The target is an L,D-TPase catalytic domain-containing protein from Paenibacillaceae.

Target sequence, possibly one domain of the protein: MKTYTVAVGNPSTPTPVGEYKVVYKGKNWGPSFGPRWLGLNVPWGTYGIHGTNKPYSIGQHQSHGCIRMHNNDVIELFEMIPLGTKVTIYGHVLGDQYQDPRDLAEGNVGGDVQLIQSRLKSAGYFKGISNGKFRSDTTEAVKQFQRDHHLVQNGVVSIKVYEELGLME

Starting nanobody (VHH), numbered sequentially along the chain: QVQLVESGGGLVQAGGSLRLSCAASGSDLYYLEMGWYRQAPGKQRELVATIIAGYGTEYADSVKGRFTISRDNAKNTVYLQMNSLKPEDTAVYYCRHIVFGYDGANIYWGQGTQVTVSS

Structure prediction before any mutation:
Amino acid sequence: MKTYTVAVGNPSTPTPVGEYKVVYKGKNWGPSFGPRWLGLNVPWGTYGIHGTNKPYSIGQHQSHGCIRMHNNDVIELFEMIPLGTKVTIYGHVLGDQYQDPRDLAEGNVGGDVQLIQSRLKSAGYFKGISNGKFRSDTTEAVKQFQRDHHLVQNGVVSIKVYEELGLME
Amino acid sequence: QVQLVESGGGLVQAGGSLRLSCAASGSDLYYLEMGWYRQAPGKQRELVATIIAGYGTEYADSVKGRFTISRDNAKNTVYLQMNSLKPEDTAVYYCRHIVFGYDGANIYWGQGTQVTVSS
Repeated sequence: MKTYTVAVGNPSTPTPVGEYKVVYKGKNWGPSFGPRWLGLNVPWGTYGIHGTNKPYSIGQHQSHGCIRMHNNDVIELFEMIPLGTKVTIYGHVLGDQYQDPRDLAEGNVGGDVQLIQSRLKSAGYFKGISNGKFRSDTTEAVKQFQRDHHLVQNGVVSIKVYEELGLME
Repeated sequence: QVQLVESGGGLVQAGGSLRLSCAASGSDLYYLEMGWYRQAPGKQRELVATIIAGYGTEYADSVKGRFTISRDNAKNTVYLQMNSLKPEDTAVYYCRHIVFGYDGANIYWGQGTQVTVSS
């Protein structure tokens, strides 16, 4: 067992909470990514575990969502971790538990979008894949949900929509 | 089926500029990664620039300050603006797109576009 100190995403561009797999191992992504990249199967974007040319950021919430490691650490990890390795990222999908979750609308991506898509699907409103990408099919599902719950039909997931989906008290 | 088509290469004098385009079909670049790579005769293919949605842009040290990568989501197209070109920039330029899928990664390359910088 080994423990590594990492940098993770800042609050506005959080590291994706959830369970993923390493689906890519590579190099040559540019100086900011250091010598190695381990790609994760996050559906809504390109995320990974990689090195850095800013070692002073390690231990901070300073990335745009990827997991940064010291270059020597990521080289070691890269040699040990095969494709298919399970990666669990713990945290709060809706963000800081002391703040209201952000409003969601067409064009947004993230684990929060994926969560509301799954809830809308379970409730019978969303027919697509819960992939964390807020597209027109998600907008229409939100509007139909809003109509049935006597909310403004603007296609925006605001506090009232979160409450009606059972994601807030 | 993902396809990448590069264009905009050509012959230019040192100090000049070119703008390369990579048009994608079968994949939505807005949320994903795109990179430009180049290969000079007898050399290994090397990174030039990358753009990742939500992350921003990255550049090889040799081109930083001279090249700018950007994207146009409406056209599903990524650009490489190359300024202050040097003979050392002469190469075939390729765009690359990586998709991290549910059970694996797929790597797509364009056919390449030639850039020749004369002294």

All structures and outcomes here are predicted rather than measured, and real binding may differ.

We begin with F100V, in the binder's CDR3. F100 nestles among the target's V23, Y24, W29, W37, G39, L40 and T46. According to the prediction, F100V makes the binder far worse at holding the target, so the starting design remains our baseline, the best design so far. The mutant cannot be placed reliably on the target. Valine is hydrophobic, but it is also short and branches close to the backbone, so it probably leaves empty much of the space that the ring fills.

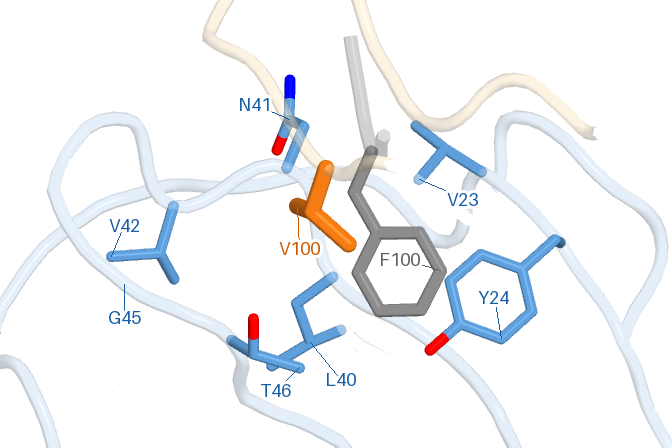
F100V, with the old side chain in gray, the new one in orange, and target residues including V23, Y24, L40 and T46 in blue. Throughout, dashed lines are the polar contacts of just the one model drawn; some don't hold up in repeat predictions, and the text doesn't count them.

The change A105S lies further along CDR3. A105 rests against the target's Y24, and its backbone forms a hydrogen bond with the backbone of V23, in a target strand. The predicted outcome of A105S is a greatly destabilized complex, and alanine stays. No dependable binding arrangement emerges, so we have no new contacts to inspect. Serine adds only a hydroxyl, but a snug spot beside a strand may offer that group neither room nor a partner to replace the water it gives up.

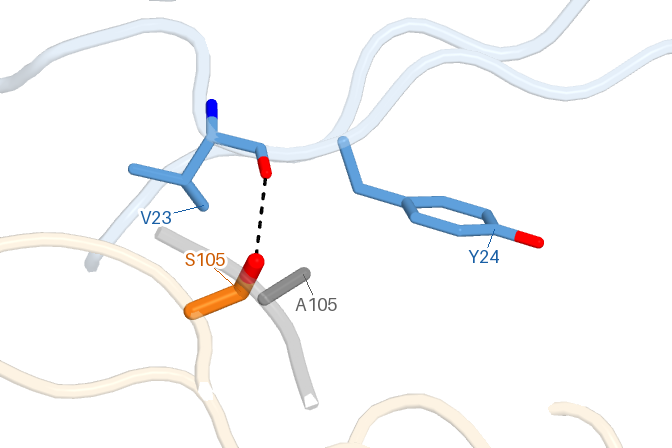
A105S beside the target's V23 and Y24.

Now consider D103P, in the same loop. The binder's D103 forms a salt bridge with the target's K21. The D103P mutant is expected to bind the target far less avidly than the baseline and is set aside. Its position on the target is uncertain. Proline removes the negative charge, removes the backbone NH and restricts the shape of the loop. Any of these could matter, so we cannot assign the whole loss to the salt bridge.

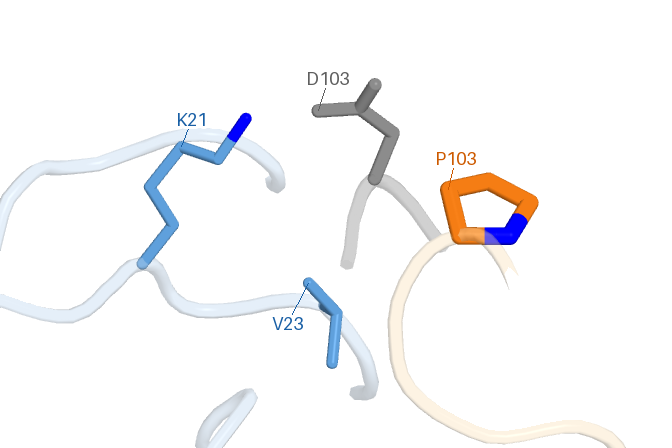
D103P, laid onto the earlier design's pose, with the target's K21 and V23.

L32Y takes us to CDR1, where the binder's leucine only grazes the target's T46. The prediction has L32Y making the binder better at holding the target, and this mutant becomes the baseline. Y32 lies against the target's G45 and forms a hydrogen bond with K133. Glycine leaves its backbone exposed, which suits a flat ring, and tyrosine carries a polar tip that can reach the lysine. The gain likely comes from putting an underused position to work in both ways.

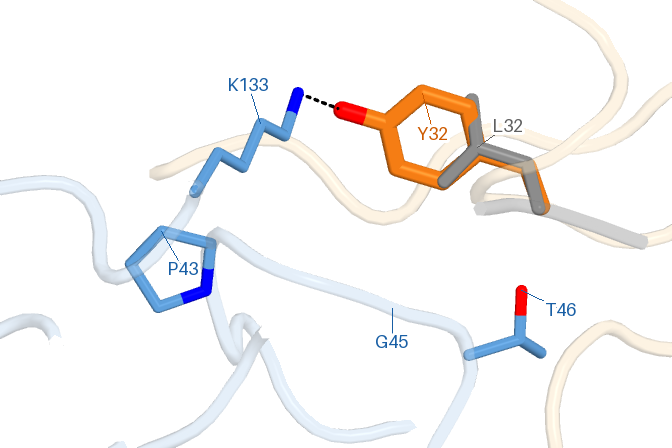
L32Y among the target's P43, G45, T46 and K133.

In CDR2, Y55G replaces a tyrosine that leans on the target's F33 and H64 in the current baseline. The computed outcome is that Y55G destabilizes the complex, so Y55 is retained. G55 makes no lasting contact with the target. Other contacts disappear too: the binder's I52 and I98 no longer pack against the target's W29 and Y24, respectively, and A105 loses its backbone bond to V23. This suggests that the tyrosine helps seat the whole binder, although the added flexibility of glycine may also contribute.

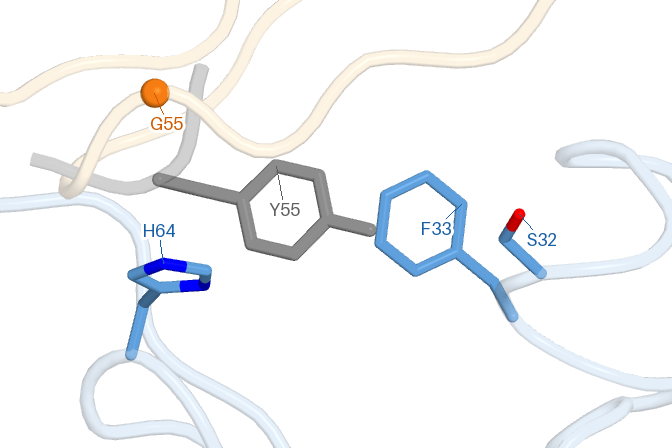
Y55G near the target's S32, F33 and H64.

Back in CDR3, Y102K exchanges an aromatic side chain for a flexible, positively charged one. The binder's Y102 meets the target through a backbone hydrogen bond to N41. As modelled, the Y102K mutant should bind about as avidly as the baseline, and the change is not carried forward. K102 makes the same bond to N41. A contact made by the main chain can survive a very different side chain, which probably explains the indifference.

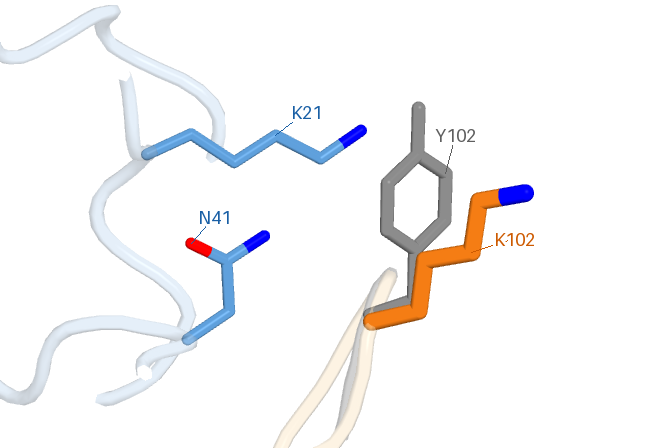
Y102K alongside the target's K21 and N41.

A105V puts a branched hydrophobic residue in place of the binder alanine that touches the target's Y24 and pairs with the backbone of V23. According to the prediction, A105V leaves the binder much less able to hold the target, and the baseline stands. V105 still touches Y24, but the bond to V23 is gone. Elsewhere, the binder's Y55 gains a backbone hydrogen bond to the target's H64, while I52 loses its packing on W29, I98 its packing on Y24, and E58 its hydrogen bond to the backbone of S32. The extra bulk plausibly pushes the paired backbones apart and shifts the binder. Since serine also fares badly here, size looks like a more general explanation than polarity.

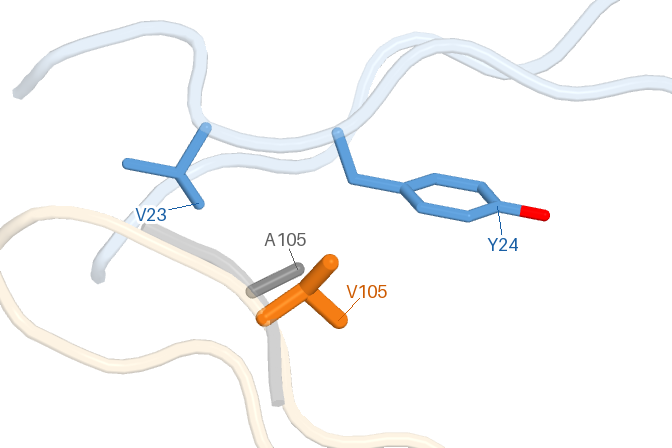
A105V with the target's V23 and Y24.

I98L swaps one isomer for another in CDR3. The binder's I98 sits against the target's aromatic residues Y24 and W29. The modelled outcome of I98L is a less stable complex, so we keep isoleucine. L98 touches the same residues, and the contacts alone do not explain the loss. Leucine branches one carbon further from the backbone and may simply fit these rings less closely.

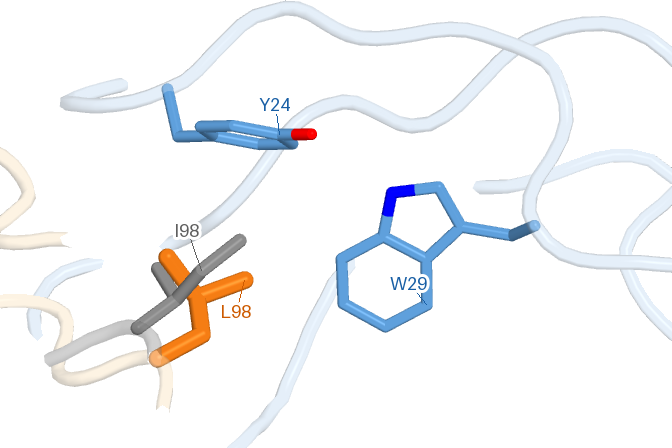
I98L next to the target's Y24 and W29.

With Y102Q, a neutral amide replaces the binder tyrosine whose backbone bonds to the target's N41. The Y102Q mutant is predicted to bind the target much as the baseline does, and Y102 stays in place. The hydrogen bond to N41 again persists. Aromatic, charged and neutral polar residues all perform similarly here, which strengthens the inference that the backbone does the work at this position.

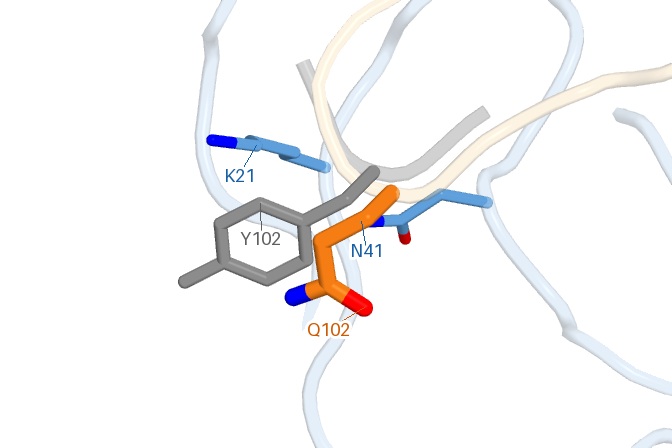
Y102Q near the target's K21 and N41.

F100R introduces a long, charged side chain where the binder's phenylalanine contacts the target's V23, Y24, W29, W37, G39, L40 and T46. By the prediction, F100R greatly weakens the binder's hold on the target, and it is discarded. The mutant finds no trustworthy placement. Arginine has the length that valine lacks, but burying its charge among largely nonpolar residues would be costly. The site seems to need suitable chemistry as well as volume.

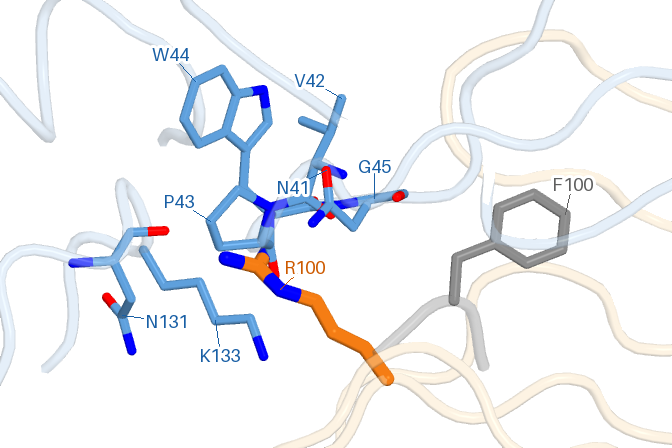
F100R, superimposed on the earlier design's pose, with target residues including N41, P43, W44, G45 and K133.

D28Q alters a CDR1 aspartate that forms a salt bridge with R135, in a loop of the target. The expected outcome is that D28Q destabilizes the complex, so the baseline keeps D28. Q28 has no consistent partner on the target. Glutamine can form hydrogen bonds, but it lacks the negative charge that draws aspartate toward arginine, and the loss of that attraction is the likely cause.

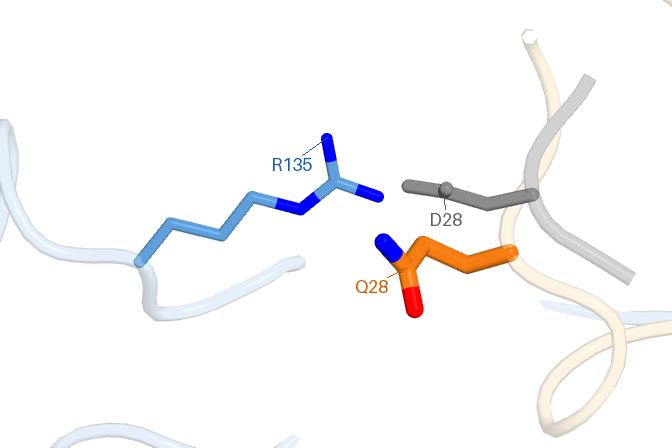
D28Q and the target's R135.

A105F places an aromatic ring at the binder position where alanine contacts the target's Y24 and bonds to the backbone of V23. The A105F mutant is computed to bind far less avidly than the baseline and is not adopted. F105 packs against Y24, but like valine it loses the backbone hydrogen bond. An aromatic neighbour does not guarantee room for another ring. Serine, valine and phenylalanine are all larger than alanine, and their results fit a site where the two main chains must approach closely.

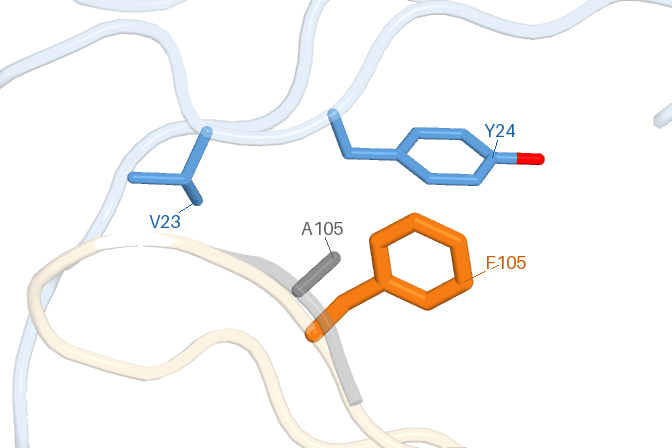
A105F shown with the target's V23 and Y24.

One residue earlier in CDR3, G104K gives a long, positive side chain to a position where glycine only brushes the target's V23. According to the prediction, G104K makes the binder better at holding the target, and it joins L32Y in the baseline. K104 also makes only glancing contact with V23, so the contacts offer no explanation. Replacing glycine may narrow the range of shapes open to the loop, but that is conjecture.

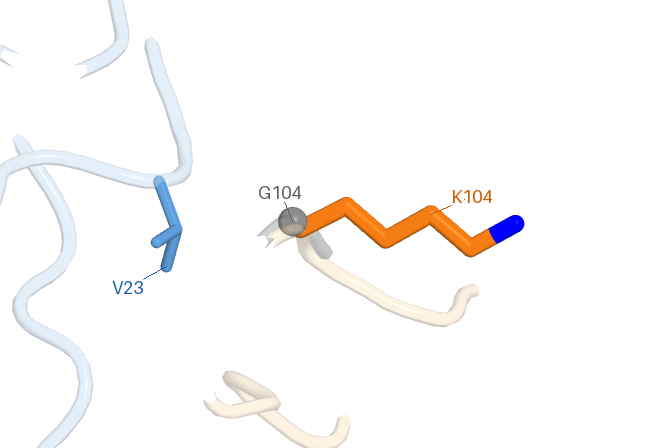
G104K beside the target's V23.

F100L substitutes an aliphatic side chain for the binder ring surrounded by the target's V23, Y24, W29, W37, G39, L40 and T46. The predicted outcome of F100L is a much less stable complex, and phenylalanine remains. L100 reaches V23, G39 and L40, but no longer T46 or the aromatic Y24, W29 and W37. The binder's I52, Y55 and E58 also lose their packing against the target's T46, H64 and P31, respectively. Taken with valine and arginine, this suggests that the site needs a broad, nonpolar ring that can reach its aromatic lining.

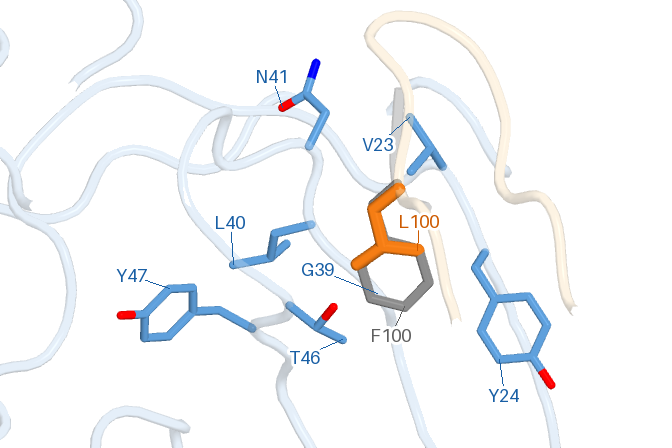
F100L among target residues including V23, Y24, G39, L40 and T46.

Y32F removes just the hydroxyl from the CDR1 tyrosine that lies on the target's G45 and hydrogen bonds to K133. The Y32F mutant is expected to bind the target far less avidly than the baseline, so tyrosine is kept. F32 packs against W44, G45 and K133 but cannot make the hydrogen bond, and the binder's neighbouring Y31 loses its contact with K133. Both leucine and phenylalanine lack the hydroxyl and do worse than tyrosine, which points to the polar bond as important, perhaps partly because it holds K133 against Y31. Notice that touching more residues need not make a better interface.

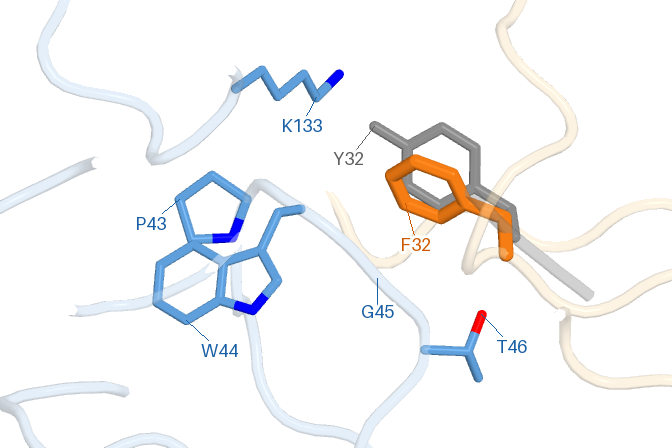
Y32F with the target's P43, W44, G45, T46 and K133.

The best design overall carries L32Y and G104K. It is predicted to bind far better than the starting nanobody, though confidence in its modelled interface is only moderate.

Its sequence: QVQLVESGGGLVQAGGSLRLSCAASGSDLYYYEMGWYRQAPGKQRELVATIIAGYGTEYADSVKGRFTISRDNAKNTVYLQMNSLKPEDTAVYYCRHIVFGYDKANIYWGQGTQVTVSS

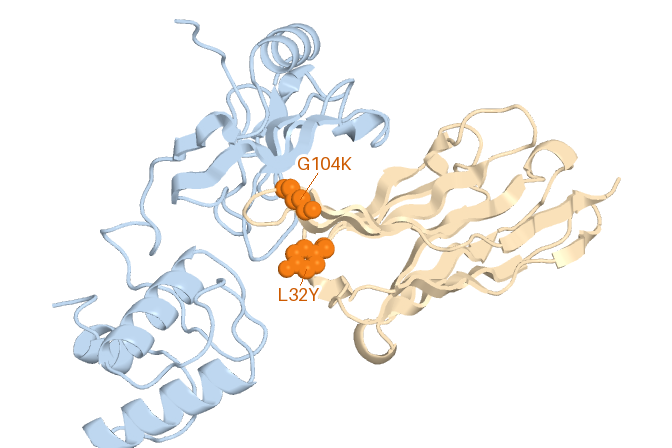
The whole final complex, with the target in pale blue, the binder in pale orange, and the side chains changed by L32Y and G104K as orange spheres.

What, then, does this target want from a binder? In CDR3, the predictions favor phenylalanine at 100, filling the hydrophobic site lined by the target's Y24, W29 and W37, with isoleucine beside it at 98. They favor a small alanine at 105, which permits backbone pairing with the target's V23, and aspartate over proline at 103, opposite K21. Lysine is preferred to glycine at 104 for reasons that remain unclear, while 102 accepts tyrosine, lysine or glutamine.

In the other loops, the predictions favor tyrosine at 32, with its hydroxyl bonded to the target's K133, and tyrosine at 55, against F33 and H64. Aspartate is preferred to glutamine at 28, although its salt bridge to the target's R135 is not among the final design's contacts. The binder's Y31, E33, I52, E58 and I107 also touch the target, but their preferences are untested.

The changes to avoid, on these predictions, are a smaller aliphatic or a charged residue at 100, added bulk at 105, proline at 103 and loss of the hydroxyl at 32, all of which are very costly. Removing the side chain at 55, neutralizing 28 or moving the branch at 98 costs less, but each is still expected to weaken binding.